The starting design is an antibody Fv, one heavy and one light variable domain, modelled against a recombinase from Maribacter, or possibly one domain of it.

Target sequence: MNQKTLSVLFYLNKSKVNSKGVCPIKCRMTFNKRRKEFSTGEFIGSLEWNAKKQKTYSNTIANQQINLQLEIISVNIKKAYLQLQMLDVAFGVEKYLLNT

Starting design: VH: QVQLVQSGAEVKKPGSSVKVSCKASGYFFLMSEINWVRQAPGQGLEWIGQILPIVSNTNYNAKFQGRVTITVDKSTTTAYMELSSLRSEDTAVYFCAGGVFTLFSGYFAYWGQGTTVTVSS VL: DIQMTQSPSSLSASVGDRVTITCKASQDIDDELAWYQQKPGKAPKFLIYYADERFWGVPDRFSGSGSGTDFTLTISSLQPEDFATYFCQQAKSLPLTFGQGTKLEIK

Structure prediction before any mutation:
Amino acid sequence: MNQKTLSVLFYLNKSKVNSKGVCPIKCRMTFNKRRKEFSTGEFIGSLEWNAKKQKTYSNTIANQQINLQLEIISVNIKKAYLQLQMLDVAFGVEKYLLNT
Amino acid sequence: QVQLVQSGAEVKKPGSSVKVSCKASGYFFLMSEINWVRQAPGQGLEWIGQILPIVSNTNYNAKFQGRVTITVDKSTTTAYMELSSLRSEDTAVYFCAGGVFTLFSGYFAYWGQGTTVTVSS
Amino acid sequence: DIQMTQSPSSLSASVGDRVTITCKASQDIDDELAWYQQKPGKAPKFLIYYADERFWGVPDRFSGSGSGTDFTLTISSLQPEDFATYFCQQAKSLPLTFGQGTKLEIK
């Protein structure tokens, strides 16, 4: 079965360190070899970022809130993607009925 | 059904500001990318800027540097574009437009009906 | 900025004709190209995305092709409702940019 899957990745843009010494956290979406990226609006120091787990290390409330925001973004991306798949199926059936 | 409904026509004097609204219904507002595009009389289309509501991230065309602000109100699923220091060349129809999902960012599947802004003394 | 140049700027044709409109990008945009139809006094209507994929409800007579810098919109058998202005638009990078438009008129 050929599966087209959405992947969601969080990473630091280390080339864009701001005046407080922190980097923007970026989100990358990949689907069917196409890739789109956006800034999450969150920032973290590179020493506080776990790239393997794609979240912050720190136990501070602020860093925990960053991790929660990243999870909210991920959930909303996946939810919107599933809804688009359901609409695509519905539109496919409707188009067939209109053309027959 | 996705709909983008814009506020009504505006007549403005040079040096003033205009704020156009775009009410979205029937799709995933938080993960939609809302863009603003204008069309001067007899001219082509010009991209002004965009916002992604879930993070309120904005990007602006440098041509409008310092004069444009795009915002959202998530509770009313409404986007706003404010253009300040208006000039006669800002006379145009202003559209909001966007896609259903940010994976297809930069494609304008749905358009508002347009808002005519006339700048004259 | 990526500049988009359309050819021709205007075109006269008859119902039933095959029409081809071209769009050239100033740099490589892969397949990140859209086509729109606009009638006077109306918002643009989405036709084609990713260079060659038809949006939902767009008739089969509309087709797109191309990649890199050179792109084509073809209408295989022109209908009365197809007389409009057509725009290409690149979706590769900000700022998003449009071609200047091609006005398709009845002959």
């Amino acid at each position: 079965m050929n599966q087209k899957t959405l992947s969601v990745l969080f990473y630091l843009n280390k080339s864009k360190v701001n005046s407080k010494g922190v980097c923007p956290i970026k989100c990358r979406m990949t689907f069917n070899k196409r890739r789109k990226e956006f800034s999450t609006g969150e920032f973290i120091g590179s020493l506080e970022w776990n790239a393997k787990k794609q979240k912050t290390y720190s136990n501070t409330i602020a860093n925990q809130q960053i991790n929660l925001q990243l999870e909210i973004i991920s959930v909303n991306i996946k939810k919107a993607y599933l809804q688009l798949q359901m609409l695509d199926v519905a539109f496919g059936v409707e188009k067939y009925l209109l053309n027959t | 059904q996705v709909q983008l409904v814009q506020s009504g026509a505006e007549v403005k004097k040079p040096g003033s500001s205009v704020k156009v609204s775009c009410k979205a219904s029937g799709y995933f507002f938080l993960m939609s990318e809302i863009n603003w595009v204008r069309q001067a009389p007899g001219q082509g289309l010009e991209w002004i800027g965009q916002i992604l509501p879930i993070v309120s991230n904005t990007n602006y065309n440098a041509k409008f540097q310092g004069r444009v602000t795009i915002t959202v109100d998530k509770s009313t699923t409404t986007a706003y574009m404010e253009l300040s220091s208006l000039r006669s060349e800002d006379t145009a129809v202003y559209f909001c437009a966007g896609g259903v999902f940010t994976l297809f960012s930069g494609y304008f599947a749905y358009w508002g009906q347009g808002t005519t802004v006339t700048v004259s003394s | 900025d990526i500049q988009m140049t359309q050819s021709p700027s205007s075109l006269s044709a008859s119902v039933g004709d095959r029409v081809t409109i071209t769009c050239k990008a100033s740099q490589d945009i892969d397949d990140e190209l859209a086509w729109y139809q606009q009638k006077p006094g109306k918002a643009p209507k989405f036709l084609i995305y990713y260079a060659d994929e038809r949006f939902w409800g767009v008739p089969d007579r509309f087709s797109g092709s191309g990649s890199g810098t050179d792109f084509t919109l073809t209408i295989s058998s022109l209908q009365p409702e197809d007389f409009a202005t057509y725009f290409c638009q690149q979706a590769k990078s900000l700022p998003l940019t449009f071609g200047q438009g091609t006005k398709l008129e009845i002959k």

Residues are numbered sequentially along each chain, not by an antibody scheme. Antibody residues are marked heavy or light, and unmarked residues belong to the target. All structures and binding outcomes here are model predictions rather than measurements.

The Fv spans the target's helices and strands. Heavy Phe28 and Met31, in CDR-H1, lie on a helix around Ala80. In CDR-H2, heavy Leu52, Ile54 and Val55 cover Phe38, Thr40, Ile73 and Asn76. CDR-H3 reaches Met29, Phe31, Lys36, Tyr81 and Leu84. Light Asp31 and Glu53 form salt bridges with Arg34, and light Glu32 with Lys36. This design is the current lead until a variant outperforms it.

## Variant 1: heavy 28 and 54

Problem: What happens with serine in place of heavy Phe28 and leucine in place of heavy Ile54?

Solution: The pair is predicted to be harmless, but no better, so the current lead stays. Leucine keeps isoleucine's contacts with Ile73 and Asn76. Serine loses the ring's packing on Ala80 and Gln83, suggesting that this packing is dispensable.

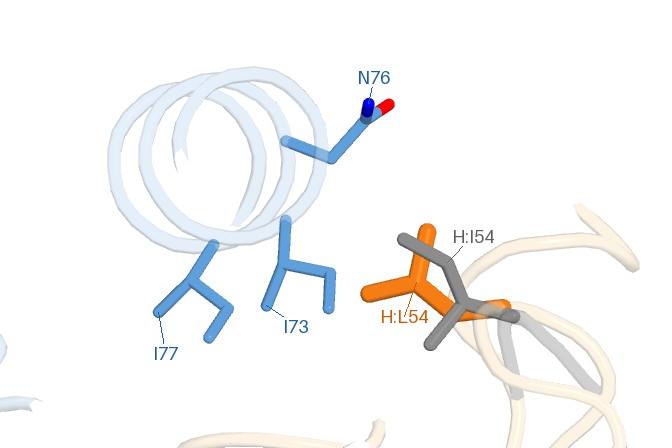
Leucine in place of heavy Ile54, with the old side chain gray, the new one orange, and target Ile73, Asn76 and Ile77 blue. In every panel, a dashed line is a polar contact in that particular model; the text counts only contacts that most of the models share.

## Variant 2: heavy 52, light 32 and 50

Problem: How does the design fare with glycine in place of heavy Leu52, asparagine in place of light Glu32 and arginine in place of light Tyr50?

Solution: These substitutions are predicted to be very harmful. No reliable pose emerges, so any explanation rests on the old contacts. Glycine cannot cover Phe38 as leucine does, asparagine lacks the charge that pairs with Lys36, and arginine may repel Arg34, where tyrosine packs.

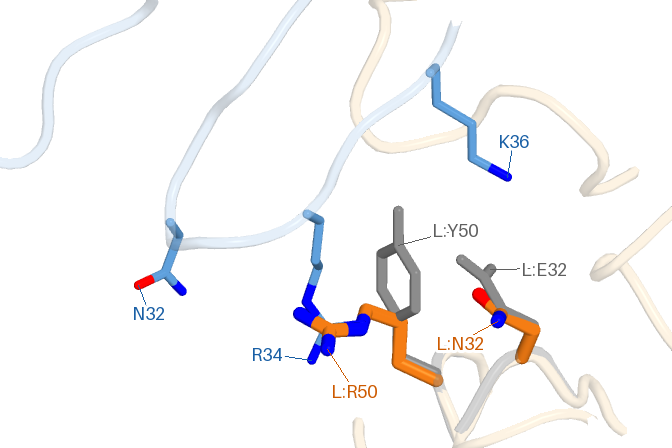
Arginine in place of light Tyr50 and asparagine in place of light Glu32, overlaid on the earlier pose beside Asn32, Arg34 and Lys36.

## Variant 3: heavy 102 and 105

Problem: What follows from phenylalanine in place of both heavy Thr102 and heavy Ser105?

Solution: The change is predicted to be helpful, and both substitutions enter the current lead. Threonine touches only Met29, whereas heavy Phe102 also reaches Leu6, Thr30, Phe31 and Lys36. Heavy Phe105 keeps serine's backbone hydrogen bond and packing with Lys36, and adds Met29. Together the rings probably bury more of this largely nonpolar patch. The pose shifts, bringing heavy Leu103 onto Arg34 and breaking that arginine's salt bridge with light Glu53.

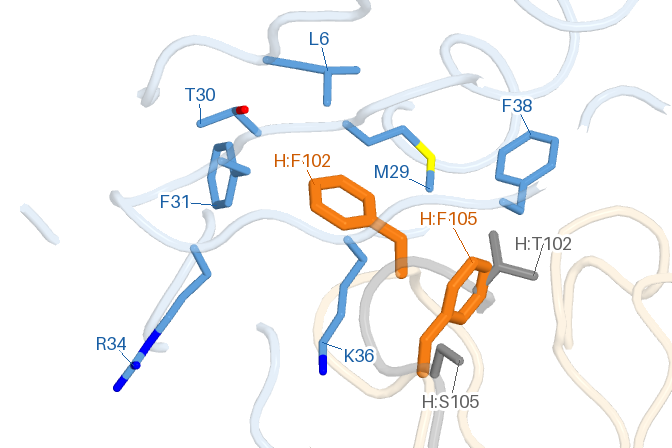
Phenylalanine in place of heavy Thr102 and Ser105, with Leu6, Met29, Phe31 and Lys36.

## Variant 4: heavy 26 and 107, light 49

Problem: What about serine in place of heavy Gly26, glycine in place of heavy Tyr107 and alanine in place of light Tyr49?

Solution: This variant is predicted to be harmful. Light Tyr49, a framework residue, packs against and hydrogen-bonds to Tyr96, and alanine does neither. The heavy positions lose only faint contacts. The pose also moves, taking heavy Phe101 off Tyr81 and Leu84, and a new salt bridge from heavy Glu33 to Lys36 apparently fails to compensate.

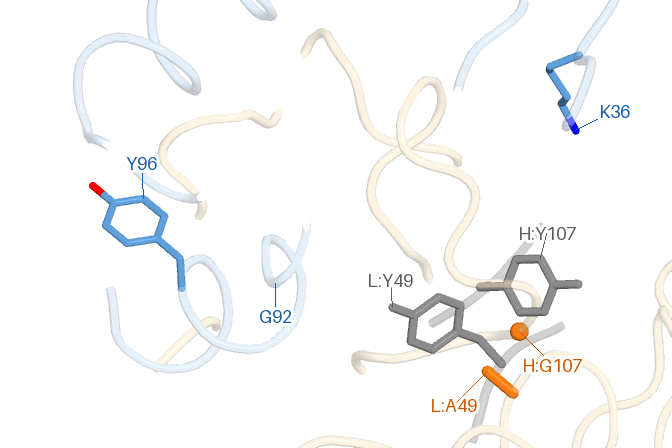
Alanine in place of light Tyr49 and glycine in place of heavy Tyr107, with Lys36, Gly92 and Tyr96.

## Variant 5: heavy 102 and 105

Problem: What comes of aspartate in place of heavy Phe102 and tryptophan in place of heavy Phe105?

Solution: Together they are predicted to be harmful. Tryptophan keeps the old contacts and adds Phe38, but aspartate loses Leu6, Thr30 and Phe31. A short, charged side chain on nonpolar surface is the likelier cause.

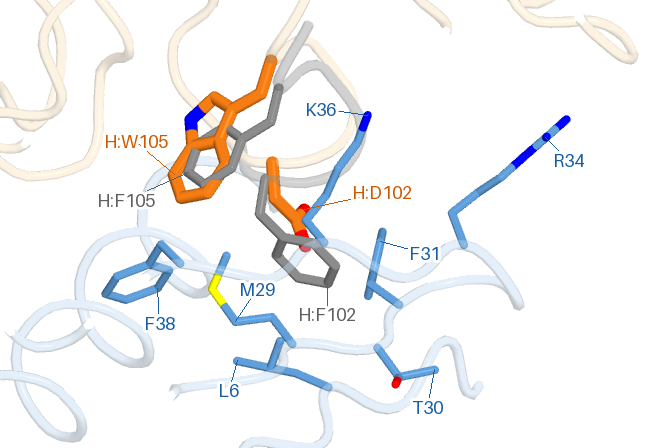
Aspartate in place of heavy Phe102 and tryptophan in place of heavy Phe105, with Met29, Phe31, Lys36 and Phe38.

## Variant 6: heavy 28 and 102

Problem: How does tryptophan do in place of both heavy Phe28 and heavy Phe102?

Solution: The larger rings are predicted to be harmful. Heavy Trp28 leaves Asn76, Lys79, Ala80 and Gln83 for Leu84 and Leu87, while heavy Trp102 trades Thr30 for Tyr81. The extra bulk may be what shifts the pose, which separates heavy Leu103 from Phe31.

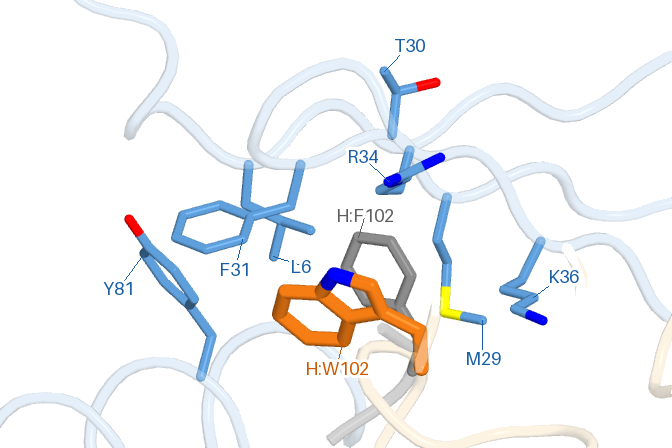
Tryptophan in place of heavy Phe102, with Leu6, Met29, Phe31 and Tyr81.

## Variant 7: heavy 30 and light 55

Problem: What is the effect of phenylalanine in place of heavy Leu30 and isoleucine in place of light Phe55?

Solution: The effect is predicted to be harmful. Heavy position 30 loses a faint touch on Asn76, and light position 55 gains packing on Leu98, which explains little. The cost may lie in a changed pose, where heavy Phe28 leaves Ala80 and Gln83 and heavy Phe101 leaves Tyr81.

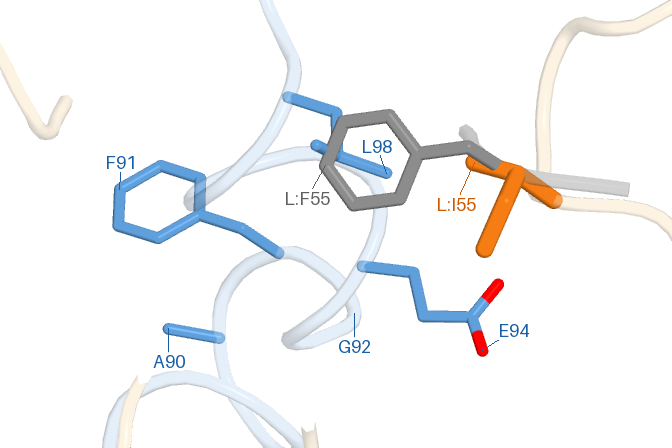
Isoleucine in place of light Phe55, with Phe91, Glu94 and Leu98.

## Variant 8: heavy 32, 102 and 105

Problem: What happens with alanine in place of heavy Ser32, valine in place of heavy Phe102 and alanine in place of heavy Phe105?

Solution: Shrinking these side chains is predicted to be harmful. Valine retains only Phe31, and heavy Ala105 holds Lys36 but loses Met29. Heavy position 32 has no steady contact either way. As the pose shifts, heavy Phe101 moves from Tyr81 and Leu84 to Met29 and Phe38. The patch seems to need size as well as hydrophobicity.

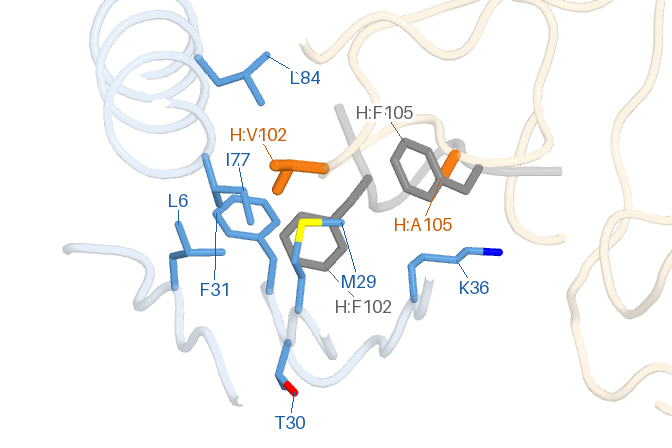
Valine in place of heavy Phe102 and alanine in place of heavy Phe105, with Leu6, Met29, Phe31 and Lys36.

## Variant 9: heavy 52 and 103, light 32

Problem: What results from isoleucine in place of heavy Leu52, glutamine in place of heavy Leu103 and tryptophan in place of light Glu32?

Solution: The combination is predicted to be severely harmful. In a shifted pose, isoleucine still covers Phe38, but polar glutamine only grazes Phe31 and Leu84, where leucine packs on Phe31 and Arg34. Tryptophan gives up the Lys36 salt bridge and merely brushes Arg35. Either loss could be responsible.

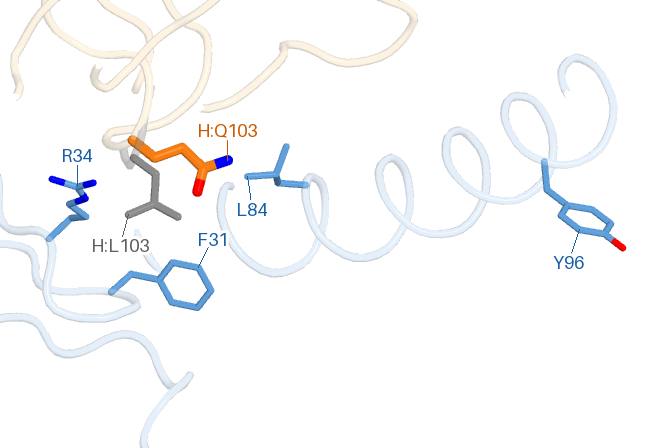
Glutamine in place of heavy Leu103, with Phe31, Arg34 and Leu84.

## Variant 10: heavy 57 and 103, light 53

Problem: What about leucine in place of heavy Asn57, serine in place of heavy Leu103 and leucine in place of light Glu53?

Solution: This set is predicted to be very harmful. Heavy Leu57 firms up a faint contact with Ser39, but serine abandons Phe31 and Arg34, and light Leu53 cannot keep glutamate's salt bridge, which in the current lead is with Lys95. The pose shifts too. Again, nonpolar packing and a charge pair disappear together, so their costs cannot be separated.

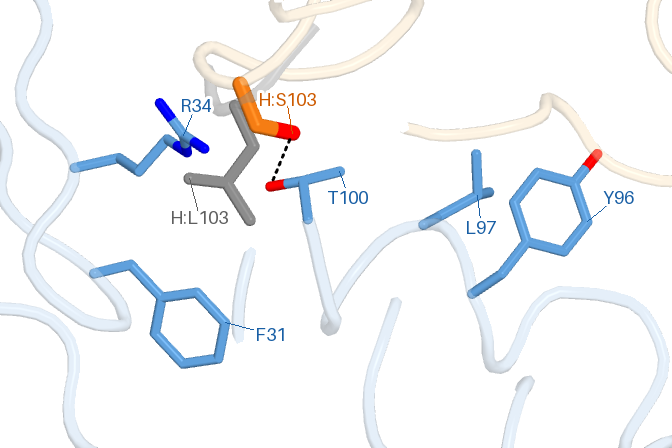
Serine in place of heavy Leu103, with Phe31, Arg34 and Leu97.

## Variant 11: heavy 28 and 32, light 91

Problem: How does the design respond to asparagine in place of both heavy Phe28 and heavy Ser32, with glycine in place of light Ala91?

Solution: The trio is predicted to be helpful, and all three join the current lead. Heavy Asn28 gives up Asn76 and Lys79, stays on Ala80, and hydrogen-bonds to Gln83 through both backbone and side chain. Its neighbor, heavy Tyr27, now packs on Ala80 and Gln83 and bonds to the Ala80 backbone. Pairing amide with amide plausibly helps, but the other substitutions may contribute despite their unchanged, negligible contacts.

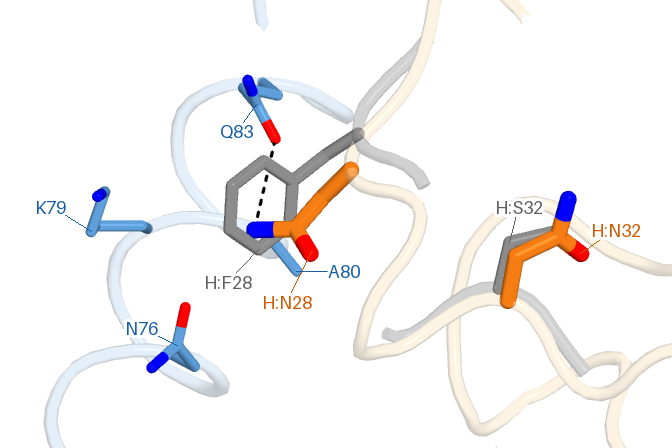
Asparagine in place of heavy Phe28 and Ser32, with Asn76, Lys79, Ala80 and Gln83.

## Variant 12: heavy 27, 103 and 105

Problem: What follows from alanine in place of heavy Tyr27, serine in place of heavy Leu103 and isoleucine in place of heavy Phe105?

Solution: These changes are predicted to be harmful. Alanine loses tyrosine's hydrogen bond and its packing along the helix, only grazing Gln83. Serine scarcely reaches Phe31, and isoleucine loses Met29 and the backbone bond to Lys36. The cost is probably shared.

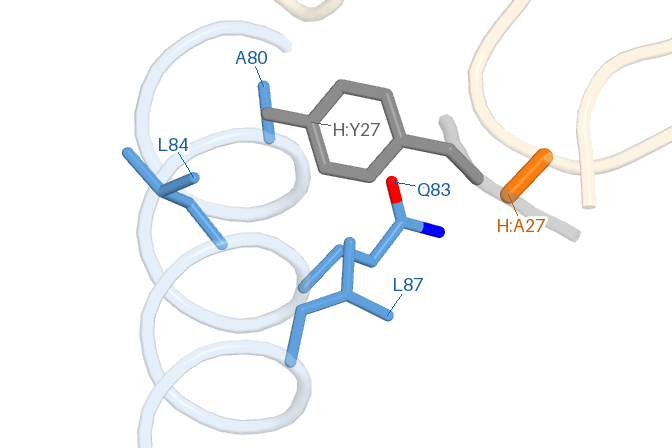
Alanine in place of heavy Tyr27, with Ala80, Gln83, Leu84 and Leu87.

## Variant 13: heavy 102 and 105

Problem: What comes of serine in place of heavy Phe102 and aspartate in place of heavy Phe105?

Solution: The polar pair is predicted to be harmful. Aspartate gains a salt bridge with Lys36, but both positions lose Met29, and serine just brushes Phe31. Heavy Tyr27 also lets go of Ala80 and Gln83. The new charge pair seems a poor trade for so much packing.

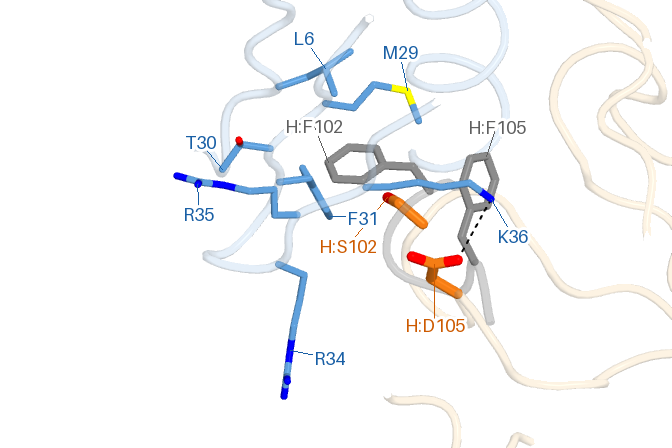
Serine in place of heavy Phe102 and aspartate in place of heavy Phe105, with Met29, Phe31 and Lys36.

## Variant 14: heavy 54, 55 and 102

Problem: What happens with tryptophan in place of heavy Ile54, histidine in place of heavy Val55 and tyrosine in place of heavy Phe102?

Solution: The result is predicted to be severely harmful, and the model settles on no trustworthy pose. Rings may crowd the surface around Ile73 and Phe38, where compact side chains fit, and tyrosine's hydroxyl may suit the Met29 patch poorly. Both ideas remain conjecture.

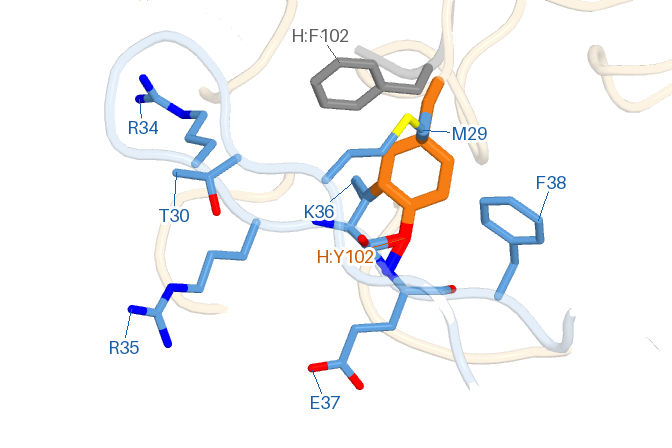
Tyrosine in place of heavy Phe102, with Met29, Thr30, Lys36 and Phe38.

## Variant 15: heavy 101 and 110

Problem: How does the design fare with leucine in place of heavy Phe101 and aspartate in place of heavy Tyr110?

Solution: The exchange is predicted to be harmless, though it brings no gain and is not kept. Leucine preserves packing on Ala80, Tyr81 and Leu84, so a ring appears unnecessary here. Aspartate loses only a faint contact with Phe91. Heavy Tyr27 leaves Ala80 without evident cost.

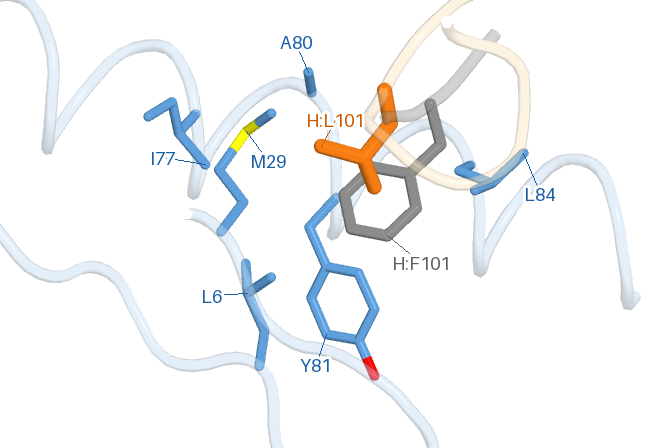
Leucine in place of heavy Phe101, with Ala80, Tyr81 and Leu84.

## Variant 16: heavy 28 and 54, light 50

Problem: What is the effect of glutamate in place of heavy Asn28, threonine in place of heavy Ile54 and phenylalanine in place of light Tyr50?

Solution: The variant is predicted to be very harmful, and no dependable pose shows why. Glutamate may disturb the hydrogen bonds to Gln83, threonine offers Ile73 less nonpolar surface, and phenylalanine removes a hydroxyl from the ring lying on Arg34.

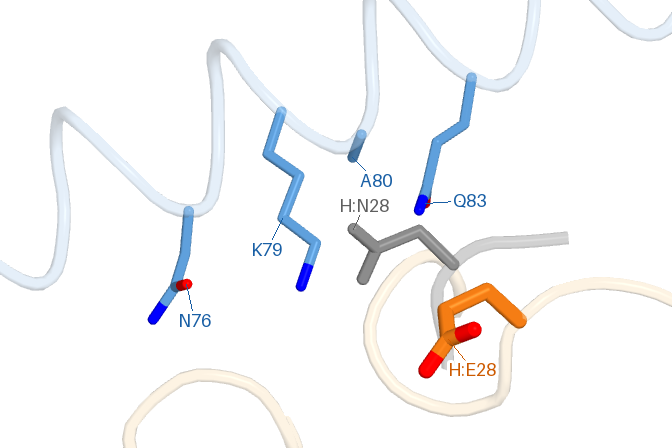
Glutamate in place of heavy Asn28, with Asn76, Lys79, Ala80 and Gln83.

## The final design

The best design overall is variant 11, carrying heavy Asn28, Asn32, Phe102 and Phe105 and light Gly91. It is predicted to bind far better than the starting design, though its modelled interface is only moderately certain.

Final design: VH: QVQLVQSGAEVKKPGSSVKVSCKASGYNFLMNEINWVRQAPGQGLEWIGQILPIVSNTNYNAKFQGRVTITVDKSTTTAYMELSSLRSEDTAVYFCAGGVFFLFFGYFAYWGQGTTVTVSS VL: DIQMTQSPSSLSASVGDRVTITCKASQDIDDELAWYQQKPGKAPKFLIYYADERFWGVPDRFSGSGSGTDFTLTISSLQPEDFATYFCQQGKSLPLTFGQGTKLEIK

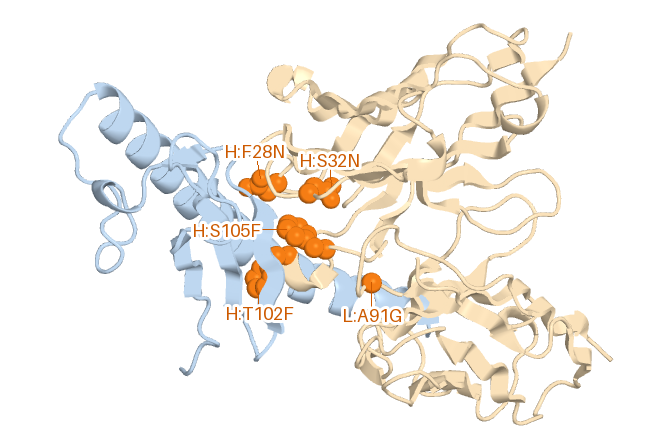
The whole final complex, with the target pale blue, the binder pale orange, and side chains that differ from the start as orange spheres.

## What this target wants

The predictions favor nonpolar cover over Leu6, Met29 and Phe31, supplied by phenylalanine at heavy 102 and 105 and leucine at heavy 103. Heavy 101 can be phenylalanine or leucine against Tyr81 and Leu84. Compact aliphatic residues at heavy 52, 54 and 55 suit Phe38 and Ile73. Along the helix, the preferred arrangement has heavy Tyr27 and Asn28 meeting Ala80 and Gln83. The light chain offers acidic Asp31 and Glu32 to Arg34 and Lys36, with Tyr50 on Arg34 and Trp56 against Leu84, Asp88 and Phe91.

The predictions disfavor small or polar residues at heavy 102 and 103, tryptophan or tyrosine at heavy 102, rings at heavy 54 and 55, and removal of the light chain's salt bridges. Since every variant combines substitutions, each preference is an inference from changes made together.